User: The target is a DUF6883 domain-containing protein from Opitutae: MELPSKENCYVDERKVTDYLLNTSQMPAAAKARFFISCGFTLDEWPELARALKAHGQTQCVVGTTESAYGAKYEIEGPLKCPDSRSPVVRSVWQIDKDELAPRLITAYPVLK
The starting design is a 64-residue minibinder: MSRVERRFERIFLRIYRKARAEGSKASPTDLLEMAMRELDPKGKYDHDEPRAVFLMLAERLGLI

Modelled complex:
Amino acid sequence: MELPSKENCYVDERKVTDYLLNTSQMPAAAKARFFISCGFTLDEWPELARALKAHGQTQCVVGTTESAYGAKYEIEGPLKCPDSRSPVVRSVWQIDKDELAPRLITAYPVLK
Amino acid sequence: MSRVERRFERIFLRIYRKARAEGSKASPTDLLEMAMRELDPKGKYDHDEPRAVFLMLAERLGLI
């Protein structure tokens, strides 16, 4: 099962810089600390954006949720990181009602 | 932390401690999902705040 319109999925700059790599306050910063521990940096934020876009394009749908605002897709699989590790990550994408392109909502590790 | 975040923390730590005492092989993510079902059994809400607390706790506990 693949993300619908996966070729057009996109990662907004602010989602990366202001949310996923935001270290300002716990507990929200815990997500950023995870990505930083894998070698991602705020200065090179496009590396995380590219890794998450590739994750959405290449990994499998493991869940879907529909609502009045559109459909959410959970994608799970290894995320290629700058430190050469490939931790299992779940990325969440939303296709808004009347839109075609999935946009990144969030991402987090799956811990074994 | 917010009220939801504190409630999740209590639920998760109880589940985690029980799993450790019983020698459970459940993964940290399995325990997270158990805690989420207890926190929000109807699945009505986005769980991004509890997931952030989970990652904070996982770091403290040496799980990541």
Where does it sit on the target?

Advisor: All the structures and binding effects here are predicted, and none is measured. The binder's third helix lies against target M26, P27, A30 and K31 and reaches target T106, Y108 and P109 on a strand. The start of its second helix meets the target's tail, V110 to K112. Each mutant is built on and compared with the parent sequence, meaning the best design so far.

User: Binder H47 has no steady target contact, and F54 rests against target L111. Would you keep the H47→E/F54→Y mutant or drop it?

Advisor: Drop it; predicted binding suffers badly, and no reliable binding mode emerges. Tyrosine's hydroxyl may be poorly tolerated beside a leucine, but the two substitutions aren't separated here.

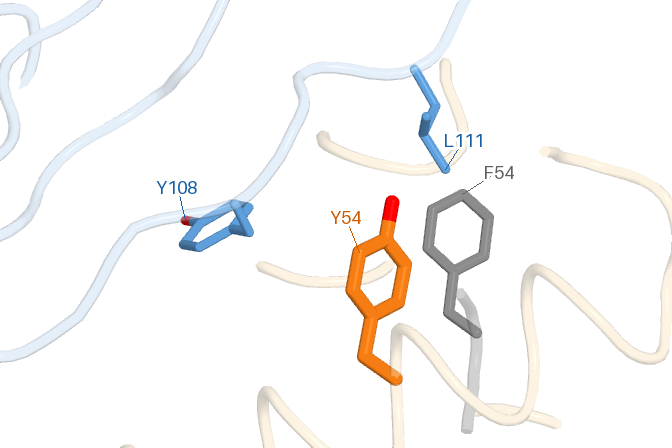
F54→Y is shown near target Y108 and L111, with the old side chain gray, the new one orange and target residues blue. Here and below, any dashes link polar atoms that lie close in one sampled model; the description keeps to bonds found in a majority of the models.

User: Binder E5 touches target P27, while R51 lies against target Y108 and hydrogen-bonds to it. Can you tell me whether E5→Q/H47→Y/R51→W damages the interface?

Advisor: Yes, binding is predicted to suffer. The binder's placement becomes uncertain, so crowding of the target strands by two new aromatic rings is only a guess.

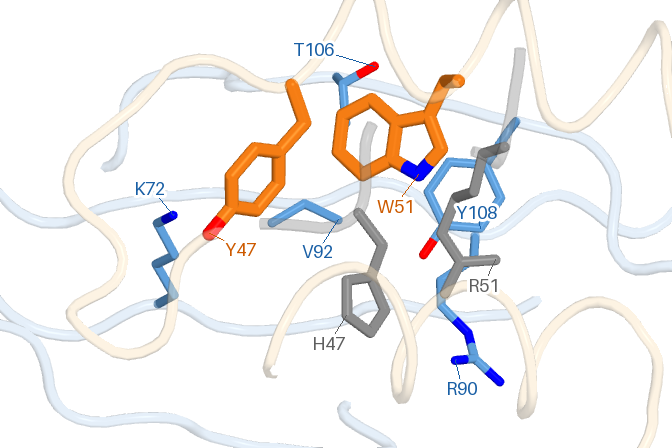
R51→W and H47→Y are shown with target K72, R90, V92, T106 and Y108.

User: Binder P28 contacts target L111 and K112, D46 grazes target K72, and E5 meets target P27. Does E5→Q/P28→D/D46→Y make the binder less effective?

Advisor: Yes, far less effective in the prediction, with no dependable complex. Replacing proline's nonpolar ring with a charge beside target L111 could be costly, though either other substitution may contribute.

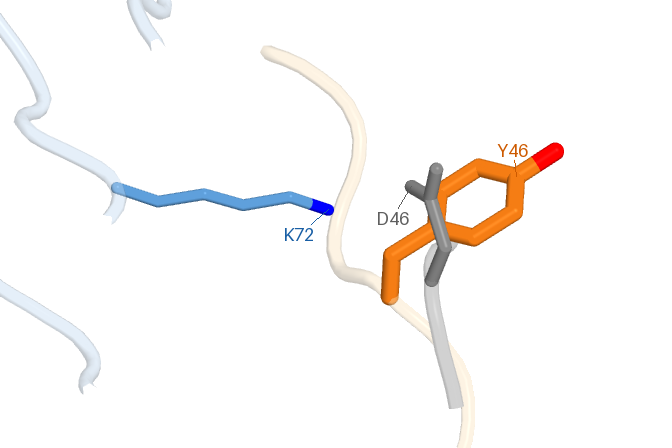
D46→Y is laid onto the parent's pose beside target K72.

User: Binder M56 lies over target M26 and P27, and E5 shares that proline. What happens to binding with E5→A/M56→E?

Advisor: Modelled binding deteriorates, and the binder has no clear position. Both substitutions probably take cover away from target P27, and glutamate is a poor match for a nonpolar patch.

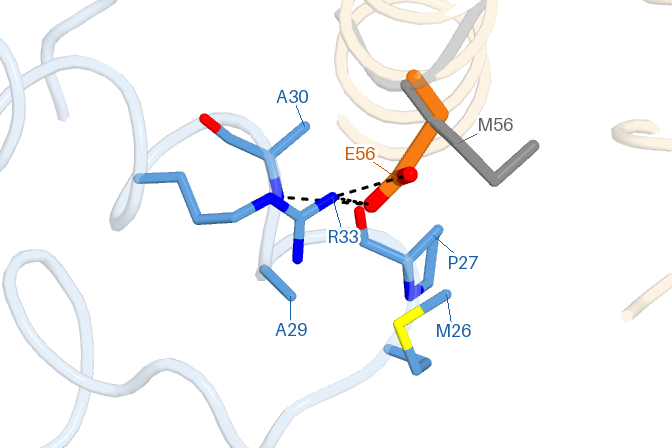
M56→E is shown with target M26, P27, A29, A30 and R33.

User: Binder S27 touches target K112. T29 touches target V110 and hydrogen-bonds to the backbone of target L111 through both its backbone and its side chain. Would you keep S27→D/T29→D?

Advisor: Drop it; computed binding falls sharply, leaving no trustworthy structure. Two carboxylates so close together may disturb the start of the second helix, but neither can be blamed individually.

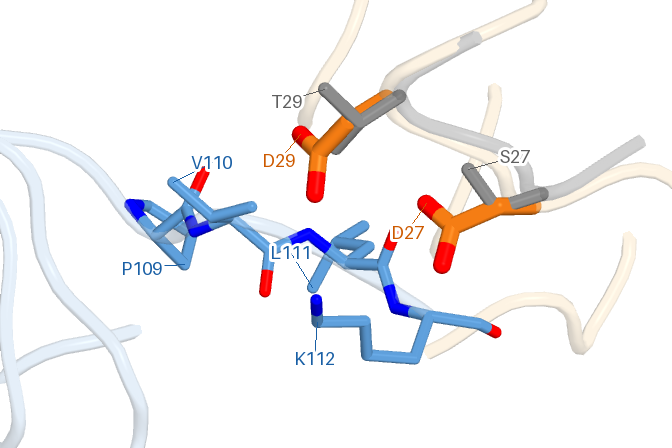
S27→D and T29→D are laid onto the parent's pose along target P109 to K112.

User: The binder's last residue, I64, leans on target L111, and M56 covers target M26 and P27. Does M56→S/I64→L damage the interface?

Advisor: Yes, predicted binding suffers greatly, and the binder cannot be placed with confidence. Serine is probably too short and polar to stand in for methionine, although the reshaped side chain at 64 may also matter.

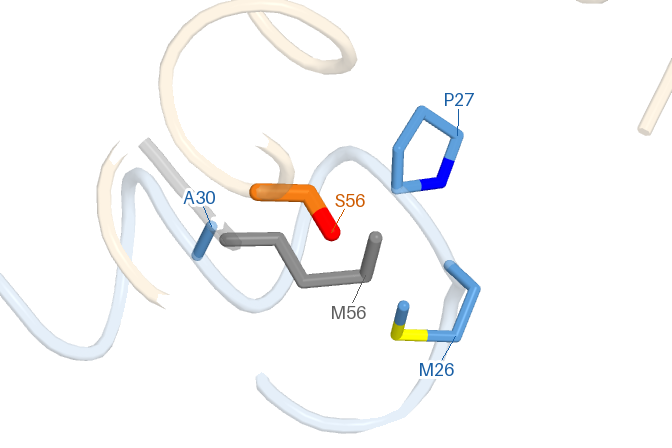
M56→S is shown with target M26, P27 and A30.

User: Binder T29 holds target V110 and L111, while H47 has no regular partner. Does T29→D/H47→E render the binder less effective?

Advisor: No, it is predicted to be more effective, and this becomes the parent sequence. D29 preserves threonine's contacts and adds packing against target L111, while E47 brushes target R90 and Y108. Binder E59 gains packing with target R33, but some contacts go, including binder E33's salt bridge to target R90 and binder R51's hydrogen bond to target Y108. The contacts don't clearly explain the gain. Both substitutions appeared in earlier losing mutants, which shifts suspicion to their companions, F54→Y and S27→D.

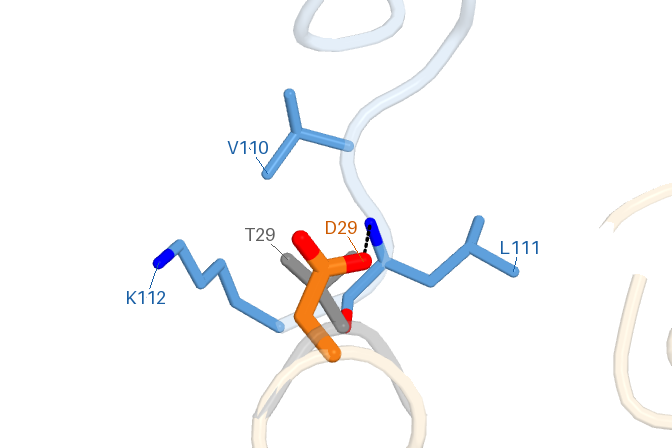
T29→D is shown with target V110, L111 and K112.

User: Binder L55 nestles against target K31 and P109. What happens when the binder carries L55→V alone?

Advisor: Binding is expected to deteriorate severely, with no settled pose. Valine is shorter and less favorable in a helix, and this parent sequence may be unable to accommodate that.

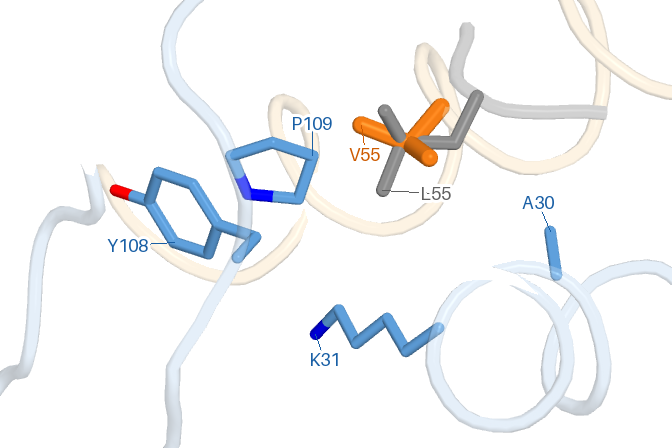
L55→V is laid onto the parent's pose among target A30, K31, Y108 and P109.

User: Binder D48 forms a salt bridge with target K31 and a hydrogen bond with target Y19, and D29 holds the target's tail. Keep or drop D29→A/D48→Y?

Advisor: Drop it; modelled binding is far worse, and no convincing complex forms. Both positions lose polar interactions, and a bulky ring in place of the acid facing target K31 is a plausible cause.

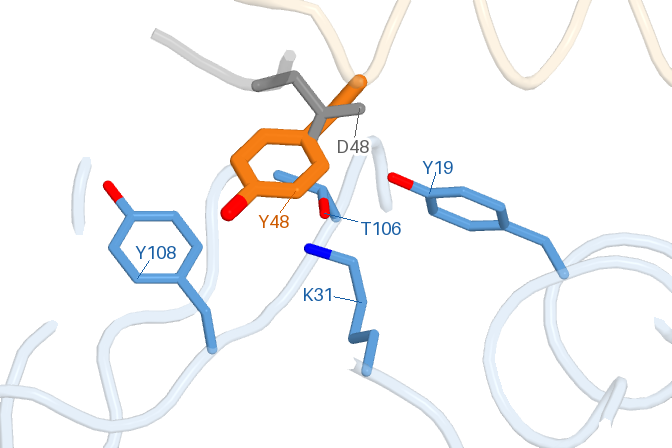
D48→Y is shown with target Y19, K31, T106 and Y108.

User: Binder R51 lies on target Y108, close to the like charge of target R90, and I64 touches target L111. Can you tell me whether R51→V/I64→M harms the interface?

Advisor: No, it is predicted to benefit binding, and both substitutions enter the parent sequence. V51 fits against target K31 and Y108, and M64 stays on target L111. Binder D29 gains a salt bridge to target R90 and binder L32 reaches target Y108, though hydrogen bonds from the side chains of binder D29 and D48 are lost. Relieving repulsion with target R90 may explain the gain, but methionine's share is unknown.

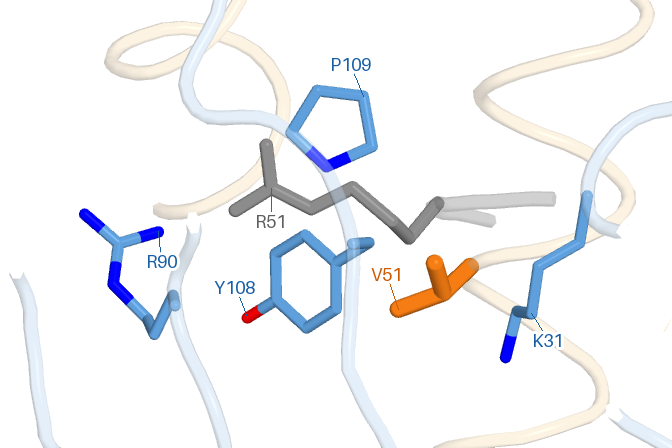
R51→V is shown with target K31, R90, Y108 and P109.

User: Now binder L32 touches target Y108, E33 pairs with target R90, and Y45 makes a backbone hydrogen bond to target K72. Is the binder less effective with L32→Y/E33→N/Y45→V?

Advisor: Yes, much less effective by prediction, and its position is unresolved. Tyrosine may crowd target Y108, and asparagine cannot form a salt bridge, but the three effects are entangled.

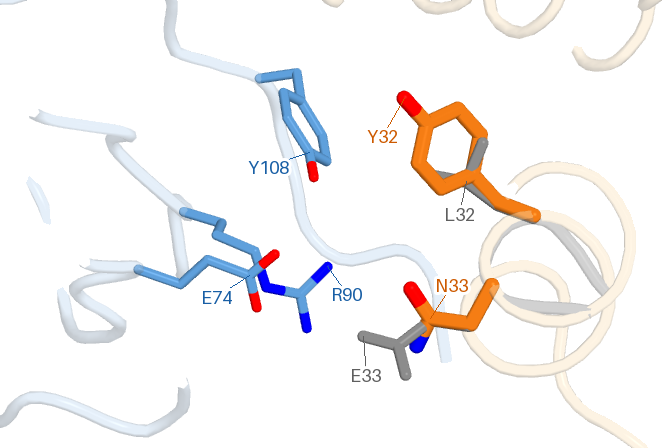
L32→Y and E33→N are laid onto the parent's pose near target E74, R90 and Y108.

User: With binder E33 paired to target R90, and V51 against target K31 and Y108, what does E33→Y/V51→A do to binding?

Advisor: Computed binding deteriorates steeply, with no reliable arrangement to inspect. Alanine may leave a gap beside target Y108 just as tyrosine removes a charge pair.

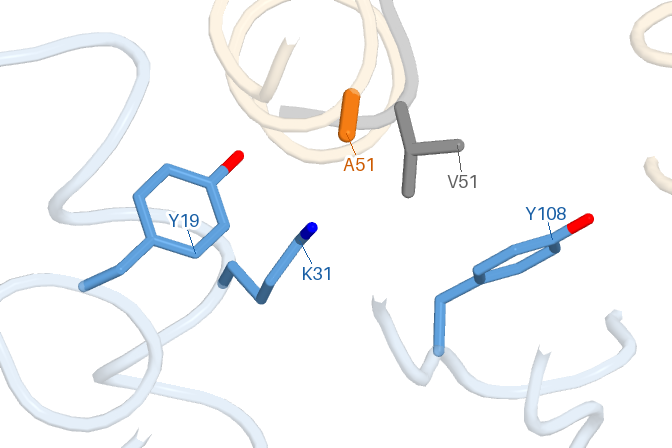
V51→A is laid onto the parent's pose beside target Y19, K31 and Y108.

User: Binder F54 still rests on target L111. Would you keep F54→N or drop it?

Advisor: Drop it; predicted binding suffers heavily, and the pose becomes uncertain. This lone substitution suggests that the nonpolar ring matters, whether for covering target L111 or supporting the binder's own fold. That fits the suspicion about the more polar tyrosine.

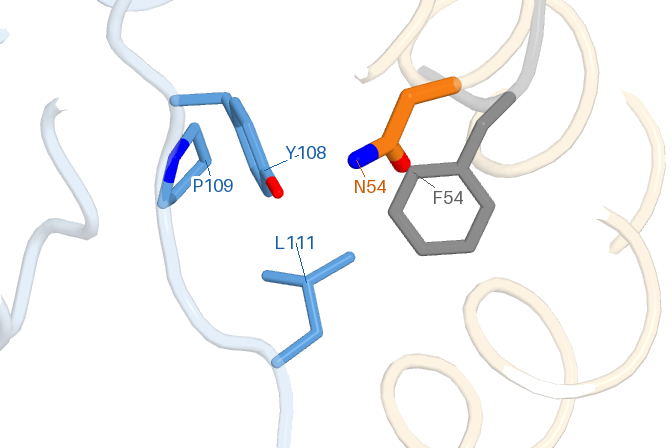
F54→N is laid onto the parent's pose near target Y108, P109 and L111.

User: Binder E49 only skims target Y19. Does E49→T damage the interface?

Advisor: Yes, binding is expected to suffer badly. T49 has no steady contact, and the binder shifts, separating its M1, L32 and Y45 from target P27, Y108 and K72, respectively. The faint original contact doesn't explain so large a loss. Threonine, which branches next to the backbone, may distort the third helix.

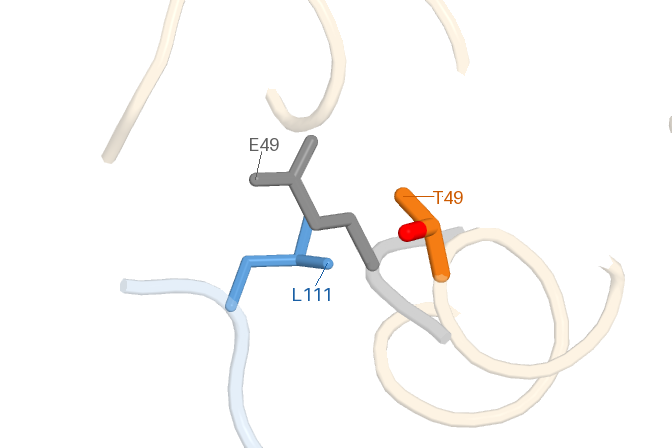
E49→T is shown with target L111, with the old binder laid onto the new pose.

User: Binder D29 pairs with target R90, touches target V110 and bonds backbone to backbone with target L111. Does reverting it, D29→T, make the binder less effective?

Advisor: No, it is predicted to be about equally effective, and the parent sequence retains D29. Threonine hydrogen-bonds to the backbone of target L111, perhaps offsetting the lost salt bridges from binder D29 to target R90 and binder D48 to target K15. This hints that H47→E mattered in the earlier gain, although the background has since changed.

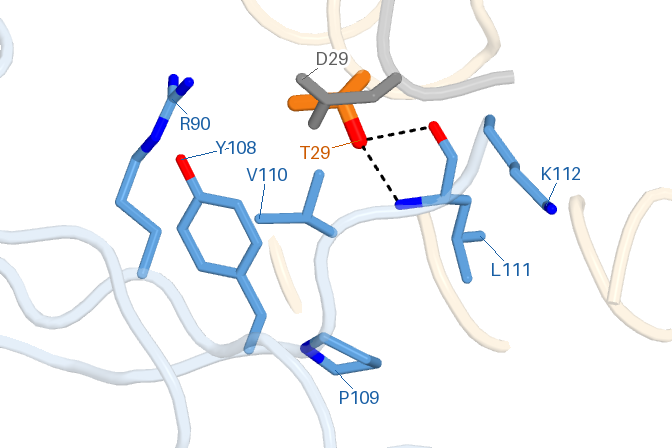
D29→T is shown with target R90 and Y108 to K112.

User: Binder D46 and L63 lightly touch target I105 and L111, respectively, and M56 covers target M26 and P27. What happens with D46→V/M56→Y/L63→N?

Advisor: Modelled binding deteriorates greatly, without a credible pose. A rigid ring may fit that patch less well than flexible methionine. Glutamate and serine at 56 also came in losing mutants, but always alongside other substitutions.

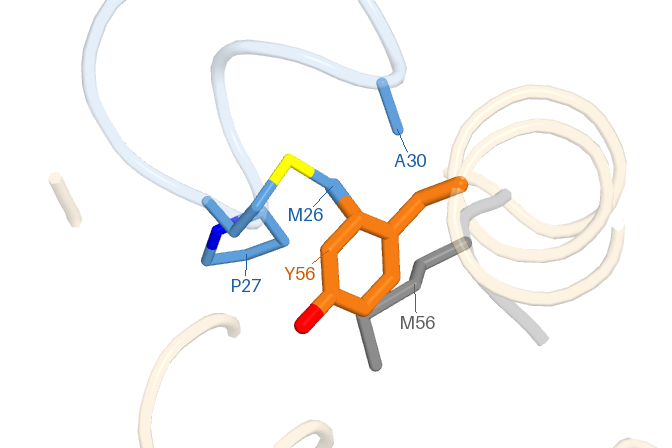
M56→Y is shown with target M26, P27 and A30.

User: Binder E33 has a salt bridge to target R90. Would you keep the E33→R mutant?

Advisor: Keep it; predicted binding improves, making this the parent sequence. Binder R33 forms a salt bridge with target E74 and lies against target R90 despite their like charges. With binder D29 already serving target R90, arginine probably adds a new partner at little cost.

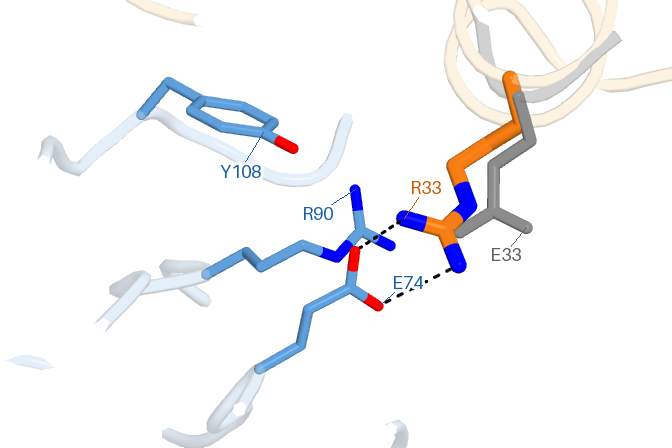
E33→R is shown with target E74, R90 and Y108.

User: Binder V4 has no steady contact. D48 pairs with target K15 and K31 and hydrogen-bonds to target T106, while L55 touches target A30, K31 and P109. Can you tell me whether V4→L/D48→E/L55→V damages the interface?

Advisor: No, computed binding benefits, and all three join the parent sequence. L4 makes no steady contact, V55 retains leucine's partners, and E48 keeps both salt bridges and the bond to target T106 while also lying against target Y19. Binder V51 trades target K31 for T106, and binder M64 reaches target F34. Since L55→V alone was strongly unfavorable, its effect seems to depend on context. The longer glutamate may let the helix settle differently, though no mutant isolates it.

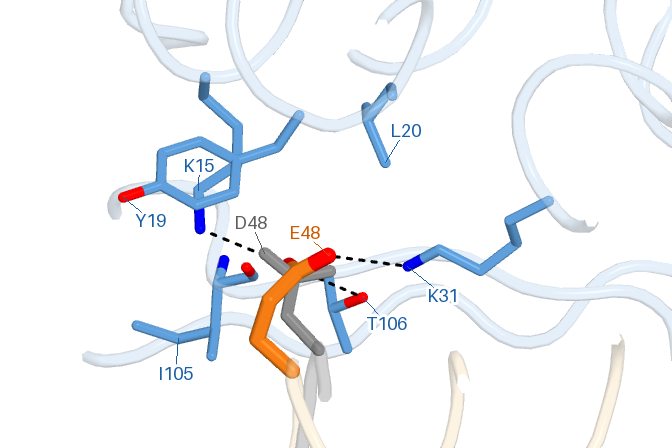
D48→E is shown with target K15, Y19, L20, K31, I105 and T106.

User: Binder D29 pairs with target R90, and binder R33 with target E74. Does D29→T/R33→D render the binder less effective?

Advisor: No, it is about equally effective in the prediction, so the parent sequence stands. D33 takes over the salt bridge to target R90, T29 holds target V110 and L111, and binder G43 gains a backbone hydrogen bond to target K72. These may compensate for releasing target E74.

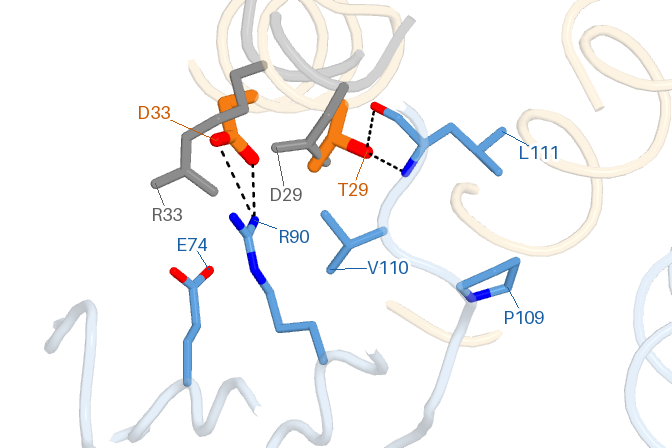
D29→T and R33→D are shown with target E74, R90, P109, V110 and L111.

User: Which design comes out best overall?

Advisor: The best is the last parent sequence: MSRLERRFERIFLRIYRKARAEGSKASPDDLLRMAMRELDPKGKYDEEEPVAVFVMLAERLGLM
It carries V4→L/T29→D/E33→R/H47→E/D48→E/R51→V/L55→V/I64→M. Its predicted binding is far better than the starting design's, and its interface is modelled with confidence.

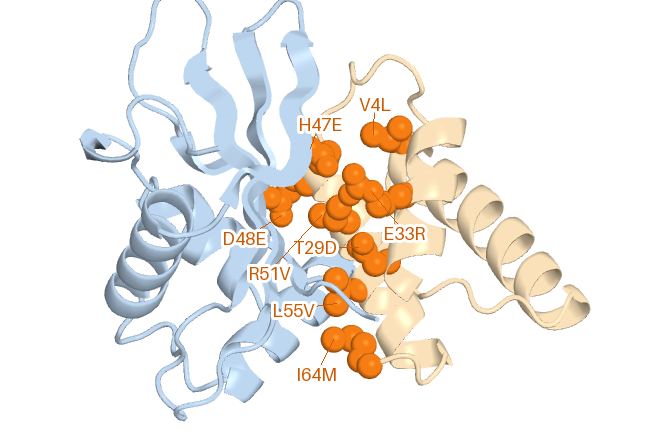
The whole final complex is shown with the target pale blue, the binder pale orange and side chains that differ from the start as orange spheres.

User: What does this target want from a binder?

Advisor: The predictions favor a nonpolar center bordered by matched charges. Binder L32 and V51 cover target Y108, V55 meets target A30, K31 and P109, and M56 covers target M26 and P27. Binder P28, F54 and M64 surround target L111, whose backbone bonds to that of binder position 29.

Around that center, they favor an acid at binder 48 for target K15 and K31, and glutamate at 47, which pairs with target K72 in the final design. Aspartate at 29 for target R90 works with arginine at 33 for target E74, though threonine at 29 with aspartate at 33 does about as well.

The clearest things to avoid are asparagine at binder 54 and threonine at 49, even though 49 hardly meets the target. Valine at 55 is favored only alongside other changes. Less certainly, because the substitutions came in groups, the predictions disfavor acids at 27 or 28, aromatic rings at 32, 33, 48 or 51, alanine at 51, and replacing M56.